The starting design is a 70-residue helical minibinder, set against a NUDIX hydrolase from Burkholderiaceae.

Target: MKTRATVICHQAGQVLVVAKTPARWALPGGKPERGEDVRDAAQRELTEETALDELDLSFLFRVDGSNTVHHVFGTEVPPLKVPAPGREIALCRWIAAEKIALLPTGKMTQAIVAAYLARLPAEGAGPAPGDNASPSGESEGAG

Starting design: QRRHPLTQAHIEAIADETARRWRESGSKARKELRRIAEEVVRDFSRKHVPLSEEEIDAYTKMIVKIVIVQ

Backbone model:
Amino acid sequence: MKTRATVICHQAGQVLVVAKTPARWALPGGKPERGEDVRDAAQRELTEETALDELDLSFLFRVDGSNTVHHVFGTEVPPLKVPAPGREIALCRWIAAEKIALLPTGKMTQAIVAAYLARLPAEGAGPAPGDNASPSGESEGAG
Amino acid sequence: QRRHPLTQAHIEAIADETARRWRESGSKARKELRRIAEEVVRDFSRKHVPLSEEEIDAYTKMIVKIVIVQ
């Protein structure tokens, strides 16, 4: 079972994507190093891939794949913090979250963004992260 | 030899020029967008950073995606 830390950086209805190669795009993120807490992995990967740091990452939800568990974090990026691609990244780009499927993104990336959009507050009391979210893995002690 | 032959600045310049040419062509066809993107990528390769045919194809596809999501 492989653990992944994934970050939804959001700004004005946009999410940040990284192109790891021209044909492979994803959300910032990666595998925790040995002994690394998944939240620390999310922060480290975000900074390595996009140069963004000093952001508060909040756990949002978990998504299970066949052999992977994605721990998804969210952060609002202030306009003054401008992302830049790390050495391993061809491009960082803001994109309307609804357009993720137009990019060469994997099914897990598309599922994660869809789950994020479904959880956004609508008019009134929207679905906040909580114990009764569709993924029951929001139990923070699962470490 | 190199991990990513084009930088983000290169890619953005190619995308901007591609979008400009497509807008001026008057066509909404994705086939025309791809043809233009390939032209701009090849022009860039000839003048600045030599690319293999595989790299040209990959960047052409990337440029098309960038232009359509803007």

Every structure and every change in binding described here is computed, not measured.

The binder's N-terminal loop lies along a target loop, with binder R3 forming a salt bridge to target E88 and binder H4 hydrogen bonding to the backbone of target K20 and E88. From helix 1, Q8 rests on target P85 and L91 and hydrogen bonds to the backbone of C92. On helix 3, A58 and Y59 meet target P22, M62 and I66 cover target W25 and L91, K65 touches target P104, and V69 sits among target I95, L102 and L103. Each mutant is compared with the working design, the best so far, which at first is this one.

Our model estimates that V69I leaves binding about the same. Isoleucine touches target I95, L102 and L103 just as valine does, and the backbone hydrogen bond to target K99 persists. The extra carbon seems to fit without adding anything, so V69 stays.

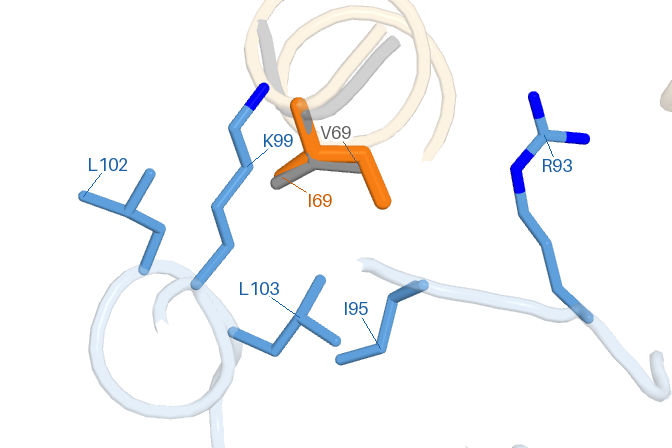
V69I beside target I95, K99, L102 and L103, with the old side chain gray, the new one orange and target residues blue. These views use one predicted model apiece and draw its polar contacts as dashes; some don't hold up in repeat predictions, and the text doesn't count them.

R3E+V69P is predicted to be a large regression from the working design. The mutant cannot be placed reliably, so we reason from the old contacts. Glutamate would put a negative charge beside target E88, and proline, lacking an amide hydrogen, could distort the end of helix 3 where it bonds to target K99. Either swap could be responsible.

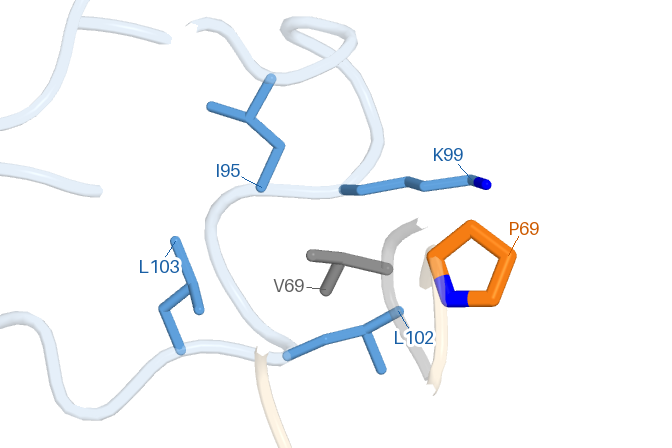
V69P laid onto the earlier design's pose, near target I95, K99, L102 and L103.

The M62I mutant is expected to associate with the target far less readily than the working design. Methionine lies across target P22, W25 and L91, whereas isoleucine yields no dependable complex. Both are hydrophobic, so shape is the likely issue: a shorter, β-branched side chain may not follow the surface as a flexible one does.

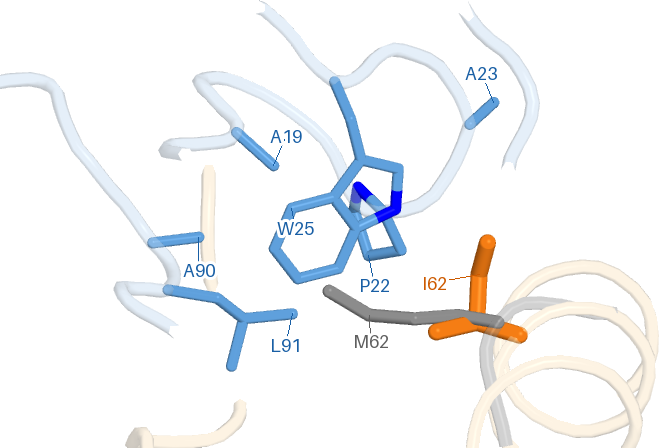
M62I with target P22, W25 and L91.

The binder bearing Q8W+A58I is modelled as engaging the target much less tightly than the working design does, and its position is uncertain. Tryptophan probably forfeits the hydrogen bond from Q8 to the target's C92 backbone, while isoleucine may crowd target P22 where alanine fits. The two effects cannot be separated.

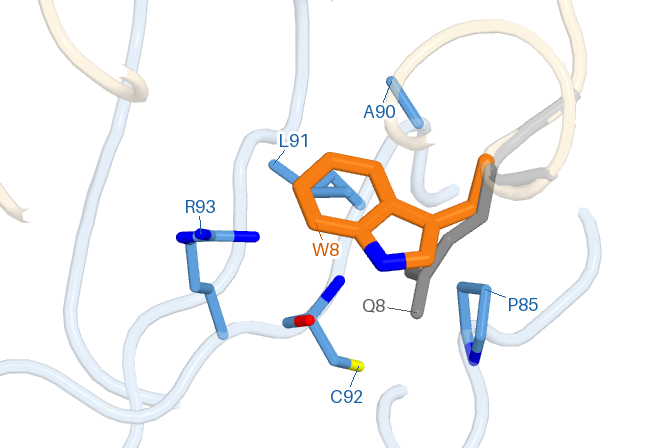
Q8W laid onto the earlier design's pose, near target P85, L91 and C92.

For E12P+K65P, the computed verdict is strongly detrimental. Binder E12 only grazes target L91 and R93, and binder K65 leans on target P104, so little direct contact is at stake. Yet no credible bound arrangement emerges. Prolines within helices 1 and 3 plausibly damage the fold that presents the other side chains.

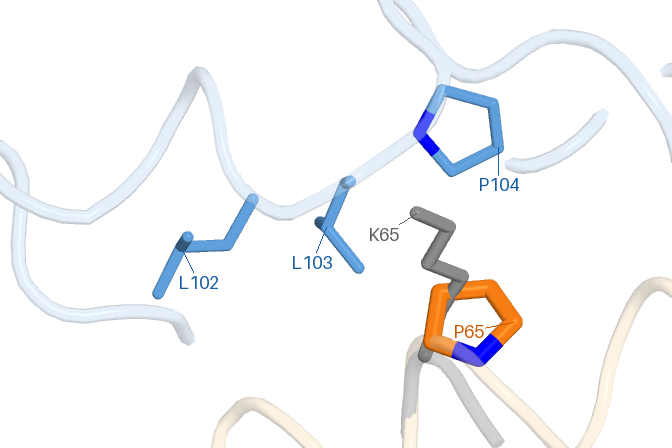
K65P beside target L102, L103 and P104.

R3Y+I66W gives what is predicted to be a far poorer binder, with no settled placement. Tyrosine removes the charge that pairs with target E88. Binder I66 is already surrounded by target W25, L91 and R93, and an indole ring may be too large for that space, though neither swap is tested alone.

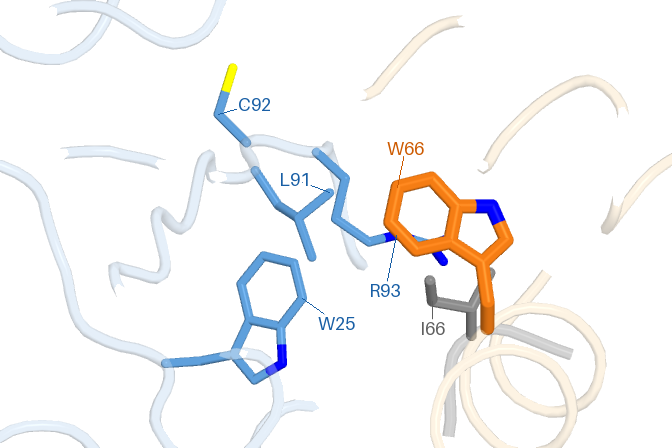
I66W among target W25, L91 and R93.

Our model estimates that R2N+H4Y boosts binding. Binder R2 has no lasting contact, but N2 hydrogen bonds to the backbone of target G86 and I89. Y4 keeps histidine's bond to target K20 and its packing on I89 and A90, gives up the bond to E88, and reaches target P22. Between them, binder R3 gains a main-chain hydrogen bond with target R87.

A short amide is a natural partner for exposed loop backbone, and the pair appears to seat one loop more closely along the other. Both swaps enter the working design.

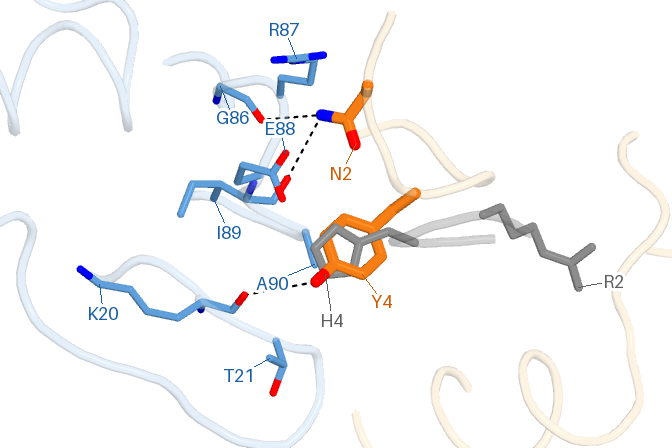
R2N+H4Y with target K20, G86, R87, I89 and A90.

R3L+Y4H marks a steep predicted regression, and its complex is too uncertain to read. Leucine cannot form the salt bridge to target E88, and histidine presumably loses tyrosine's reach to target P22. But the starting design docks with H4, so the old contacts do not fully explain a loss this large.

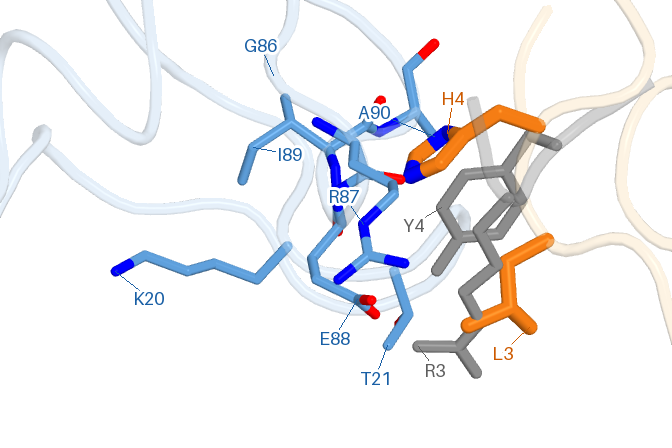
R3L+Y4H laid onto the earlier design's pose, near target K20, R87, E88 and I89.

The R23A+K65D mutant is expected to associate far more readily than the working design. Where K65 touches only target P104, D65 hydrogen bonds to target W25 and lies against W25, L103 and P104. Nearby, binder K61 now meets target A23 and binder I68 meets target L102, although Q8 slips off target P85.

A carboxylate can accept a hydrogen bond from the indole NH, and the shorter side chain may let helix 3 settle closer. Binder position 23 makes no stable contact either way, but an indirect contribution cannot be excluded. Both swaps are carried forward.

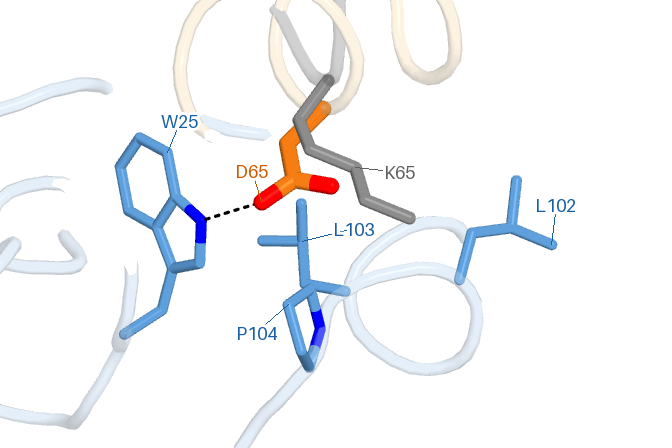
K65D with target W25, L103 and P104.

The binder bearing Q8I+I11A is modelled as holding the target less tightly than the working design does. I8 touches target P85 and L91 but has no polar group for the C92 backbone. A11 still meets target L91, with less surface than isoleucine offers. The lost hydrogen bond and the thinner packing may both count.

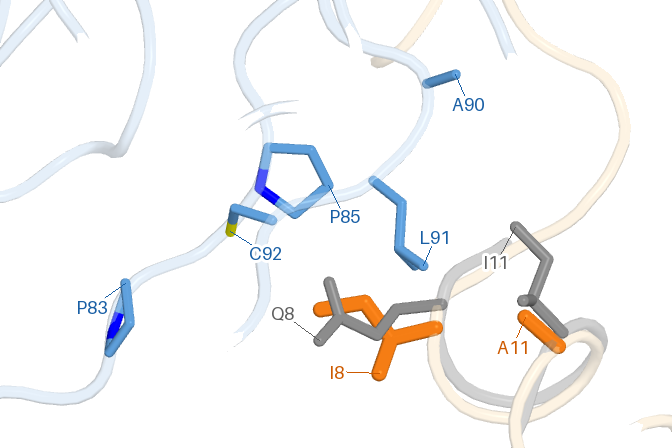
Q8I+I11A near target P85, L91 and C92.

The computed verdict on I66Y+V69Q is severely detrimental, and no trustworthy complex results. Binder I66 and V69 cover a largely nonpolar stretch that includes target W25, L91, I95 and L102. Tyrosine adds bulk there, and glutamine brings an amide that is costly to bury, so either may spoil the fit.

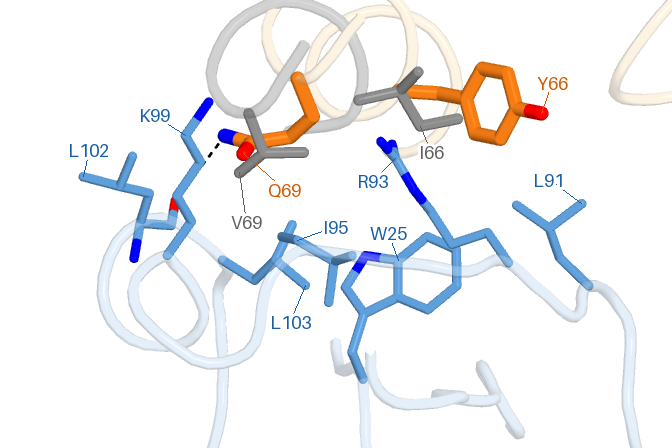
I66Y+V69Q with target W25, L91, I95 and L102.

With I66V, the binder is predicted to be on par with the working design. Valine keeps target W25 and R93 but no longer reaches L91. This site apparently tolerates a small trim that preserves a branched aliphatic shape. With nothing gained, I66 stays.

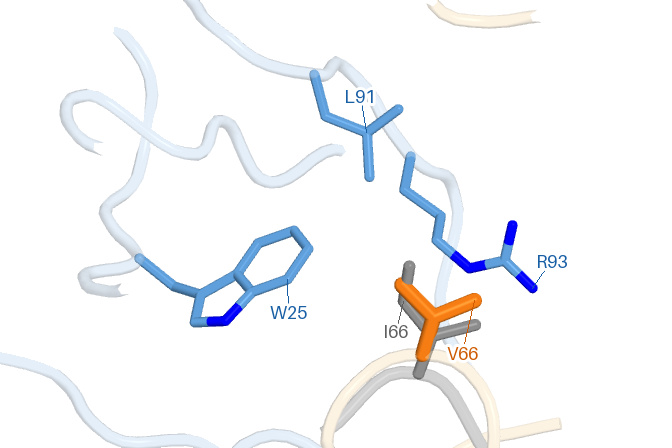
I66V beside target W25, L91 and R93.

Our model estimates that R3F+D65Q diminishes binding. F3 keeps the main-chain bond to target R87 and rests on R87 and E88, without the salt bridge. Q65 loses target W25 and L103, retaining only P104, and the contacts made by binder K61 and I68 disappear. Helix 3 thus looks much as it does with lysine at 65, which suggests that aspartate's short reach or its charge matters, although F3 may share the blame.

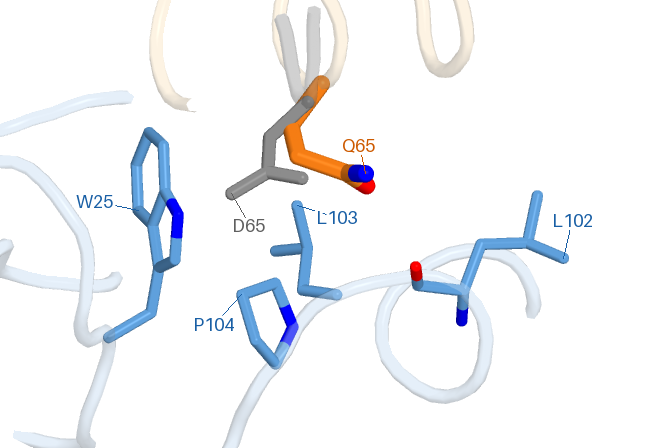
D65Q with target W25, L103 and P104.

R3I is a predicted improvement on the working design. Isoleucine gives up the salt bridge to target E88, keeps the main-chain bond to R87, and packs against both residues. Binder Y4 shifts, moving its hydrogen bond from the backbone of target K20 to that of T21 and lying against both, while Y4 and Y59 leave target P22.

An exposed salt bridge is often worth little because water competes for both charges. A β-branched residue also favors an extended backbone, which may suit this pairing of loops. I3 joins the working design.

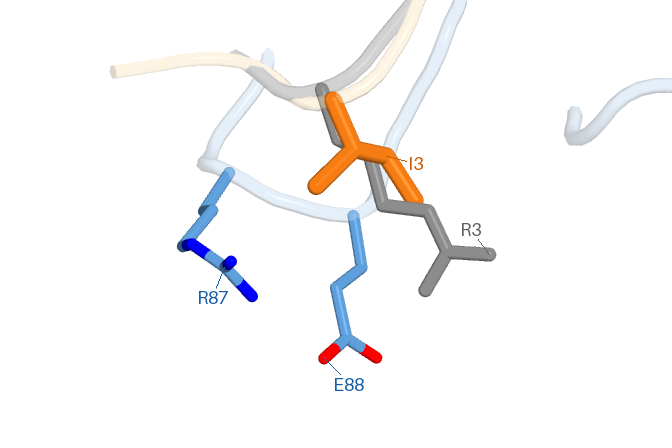
R3I beside target R87 and E88.

The H10Q mutant is expected to associate about as readily as the working design. Neither residue at this helix 1 position stays in touch with the target. A salt bridge appears between binder E12 and target R93 but brings no evident benefit, and H10 is retained.

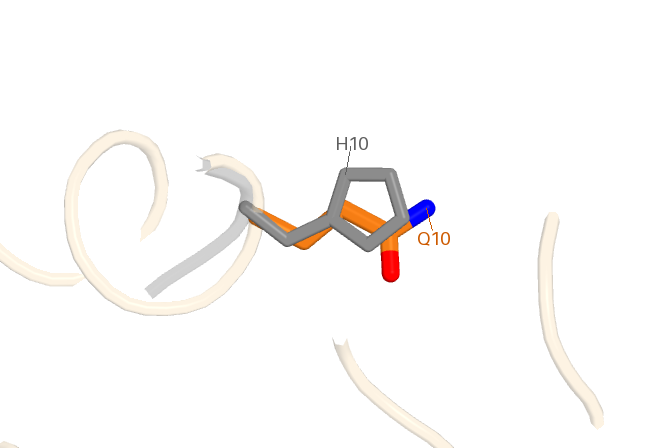
H10Q, with no target residue close enough to be drawn.

The binder bearing Q8K+I11Y is modelled as engaging the target far less tightly, with no well-defined docking. Binder Q8 and I11 both rest on target L91. Lysine may fail to reproduce glutamine's bond to the target's C92 backbone, and tyrosine may be too bulky for helix 1 to lie against that strand.

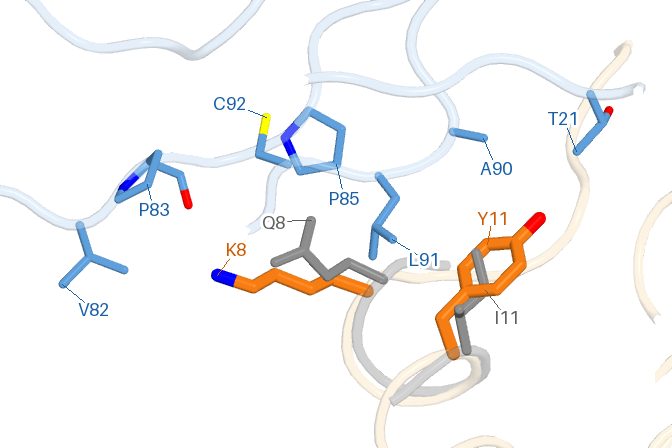
Q8K+I11Y laid onto the earlier design's pose, near target P85, L91 and C92.

For I11V+M62I, the computed verdict is detrimental. V11 still touches target L91. M62, which in the working design spans target A19, T21 and L91, gives way to an isoleucine that meets only target W25. Binder Y4 and Y59 lose packing on target K20 and T21 respectively, and a salt bridge from binder E12 to target R93 does not compensate. Since M62I also fares badly alone, it is the likelier cause.

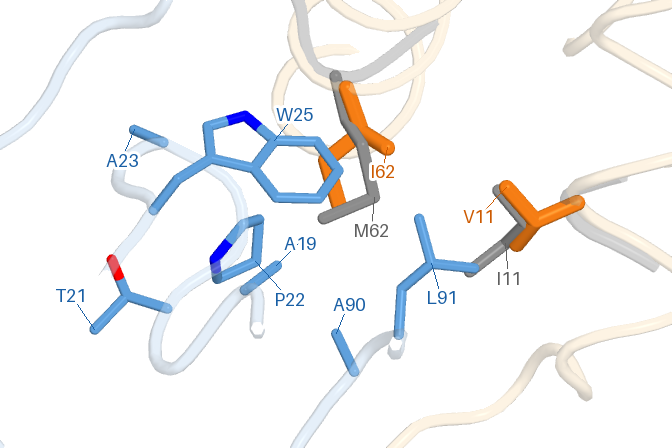
I11V+M62I with target A19, T21, W25 and L91.

N2E+Q8F makes for a much poorer binder in the prediction. E2 loses asparagine's bonds to the backbone of target G86 and I89, and neighboring I3 loses its bond to target R87. F8 merely brushes target L91, with no bond to C92. Binder Y4 slides back toward target P22. Stripping backbone hydrogen bonds from both sites probably explains the size of the loss.

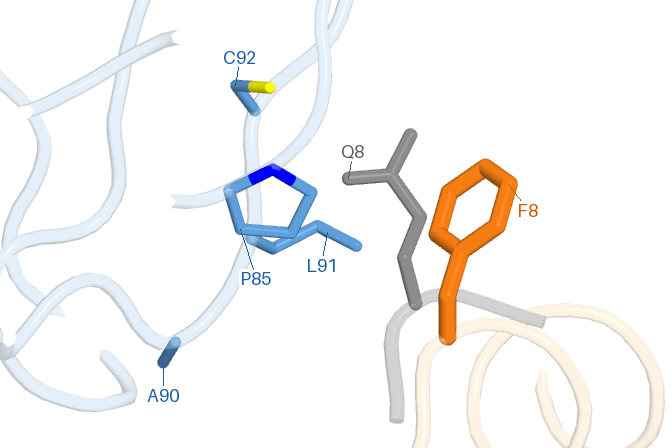
Q8F near target P85, L91 and C92.

Our model estimates that D65S+V69A weakens binding. Serine only skims target L102, L103 and P104 and makes no bond to W25, so being short and polar seems insufficient here. Alanine keeps the backbone bond to target K99 and the contact with L102 but loses I95 and L103. Both smaller side chains give up contact, and either may contribute.

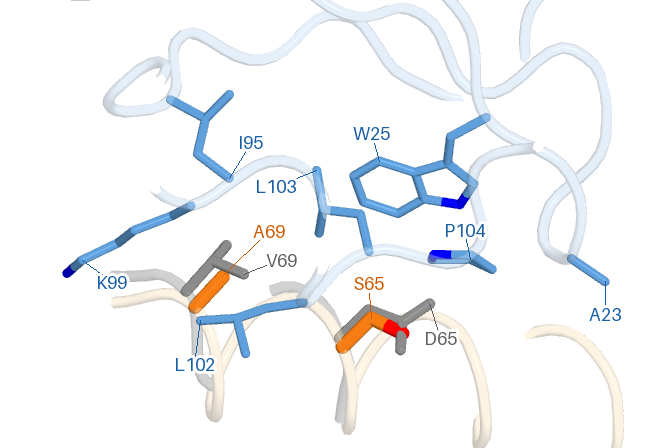
D65S+V69A with target W25, I95, L102, L103 and P104.

The best design overall is therefore R2N+R3I+H4Y+R23A+K65D, which has a confidently modelled interface and is predicted to bind far better than the start.

Final design: QNIYPLTQAHIEAIADETARRWAESGSKARKELRRIAEEVVRDFSRKHVPLSEEEIDAYTKMIVDIVIVQ

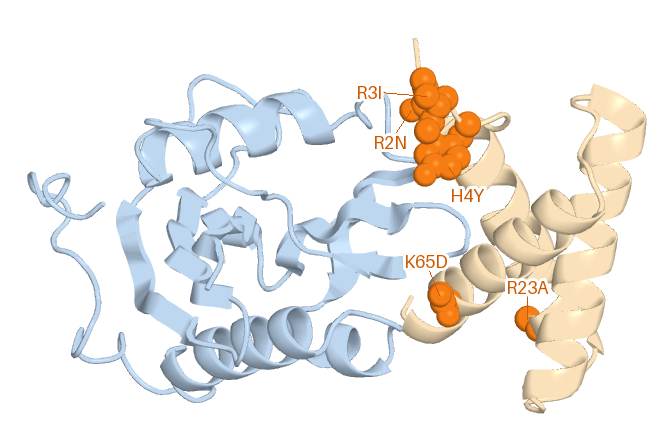
The whole final complex, with the target pale blue, the binder pale orange and the side chains that differ from the start as orange spheres.

The predictions favor a binder that hydrogen bonds to this target's exposed backbone and covers its nonpolar surface with side chains of closely matched size. In the binder's loop, that means asparagine at 2 for target G86 and I89, isoleucine at 3 against target R87 and E88, and tyrosine at 4 between target K20, T21, I89 and A90. On helix 1 they favor glutamine at 8 for the target's C92 backbone and isoleucine at 11 on target L91.

On helix 3, the preferred set is a small residue at 58 by target P22, a flexible methionine at 62, aspartate at 65 to bond with target W25, and isoleucine or valine at 66 and 69. Many of these preferences rest on paired swaps and are less certain than those tested singly. The predictions argue against prolines in the helices, isoleucine at 62, aromatic bulk at 8, 11 or 66, a polar or undersized residue at 69, and giving up the hydrogen bonds at 2, 8 and 65. They show little reward for salt bridges to target E88 or R93.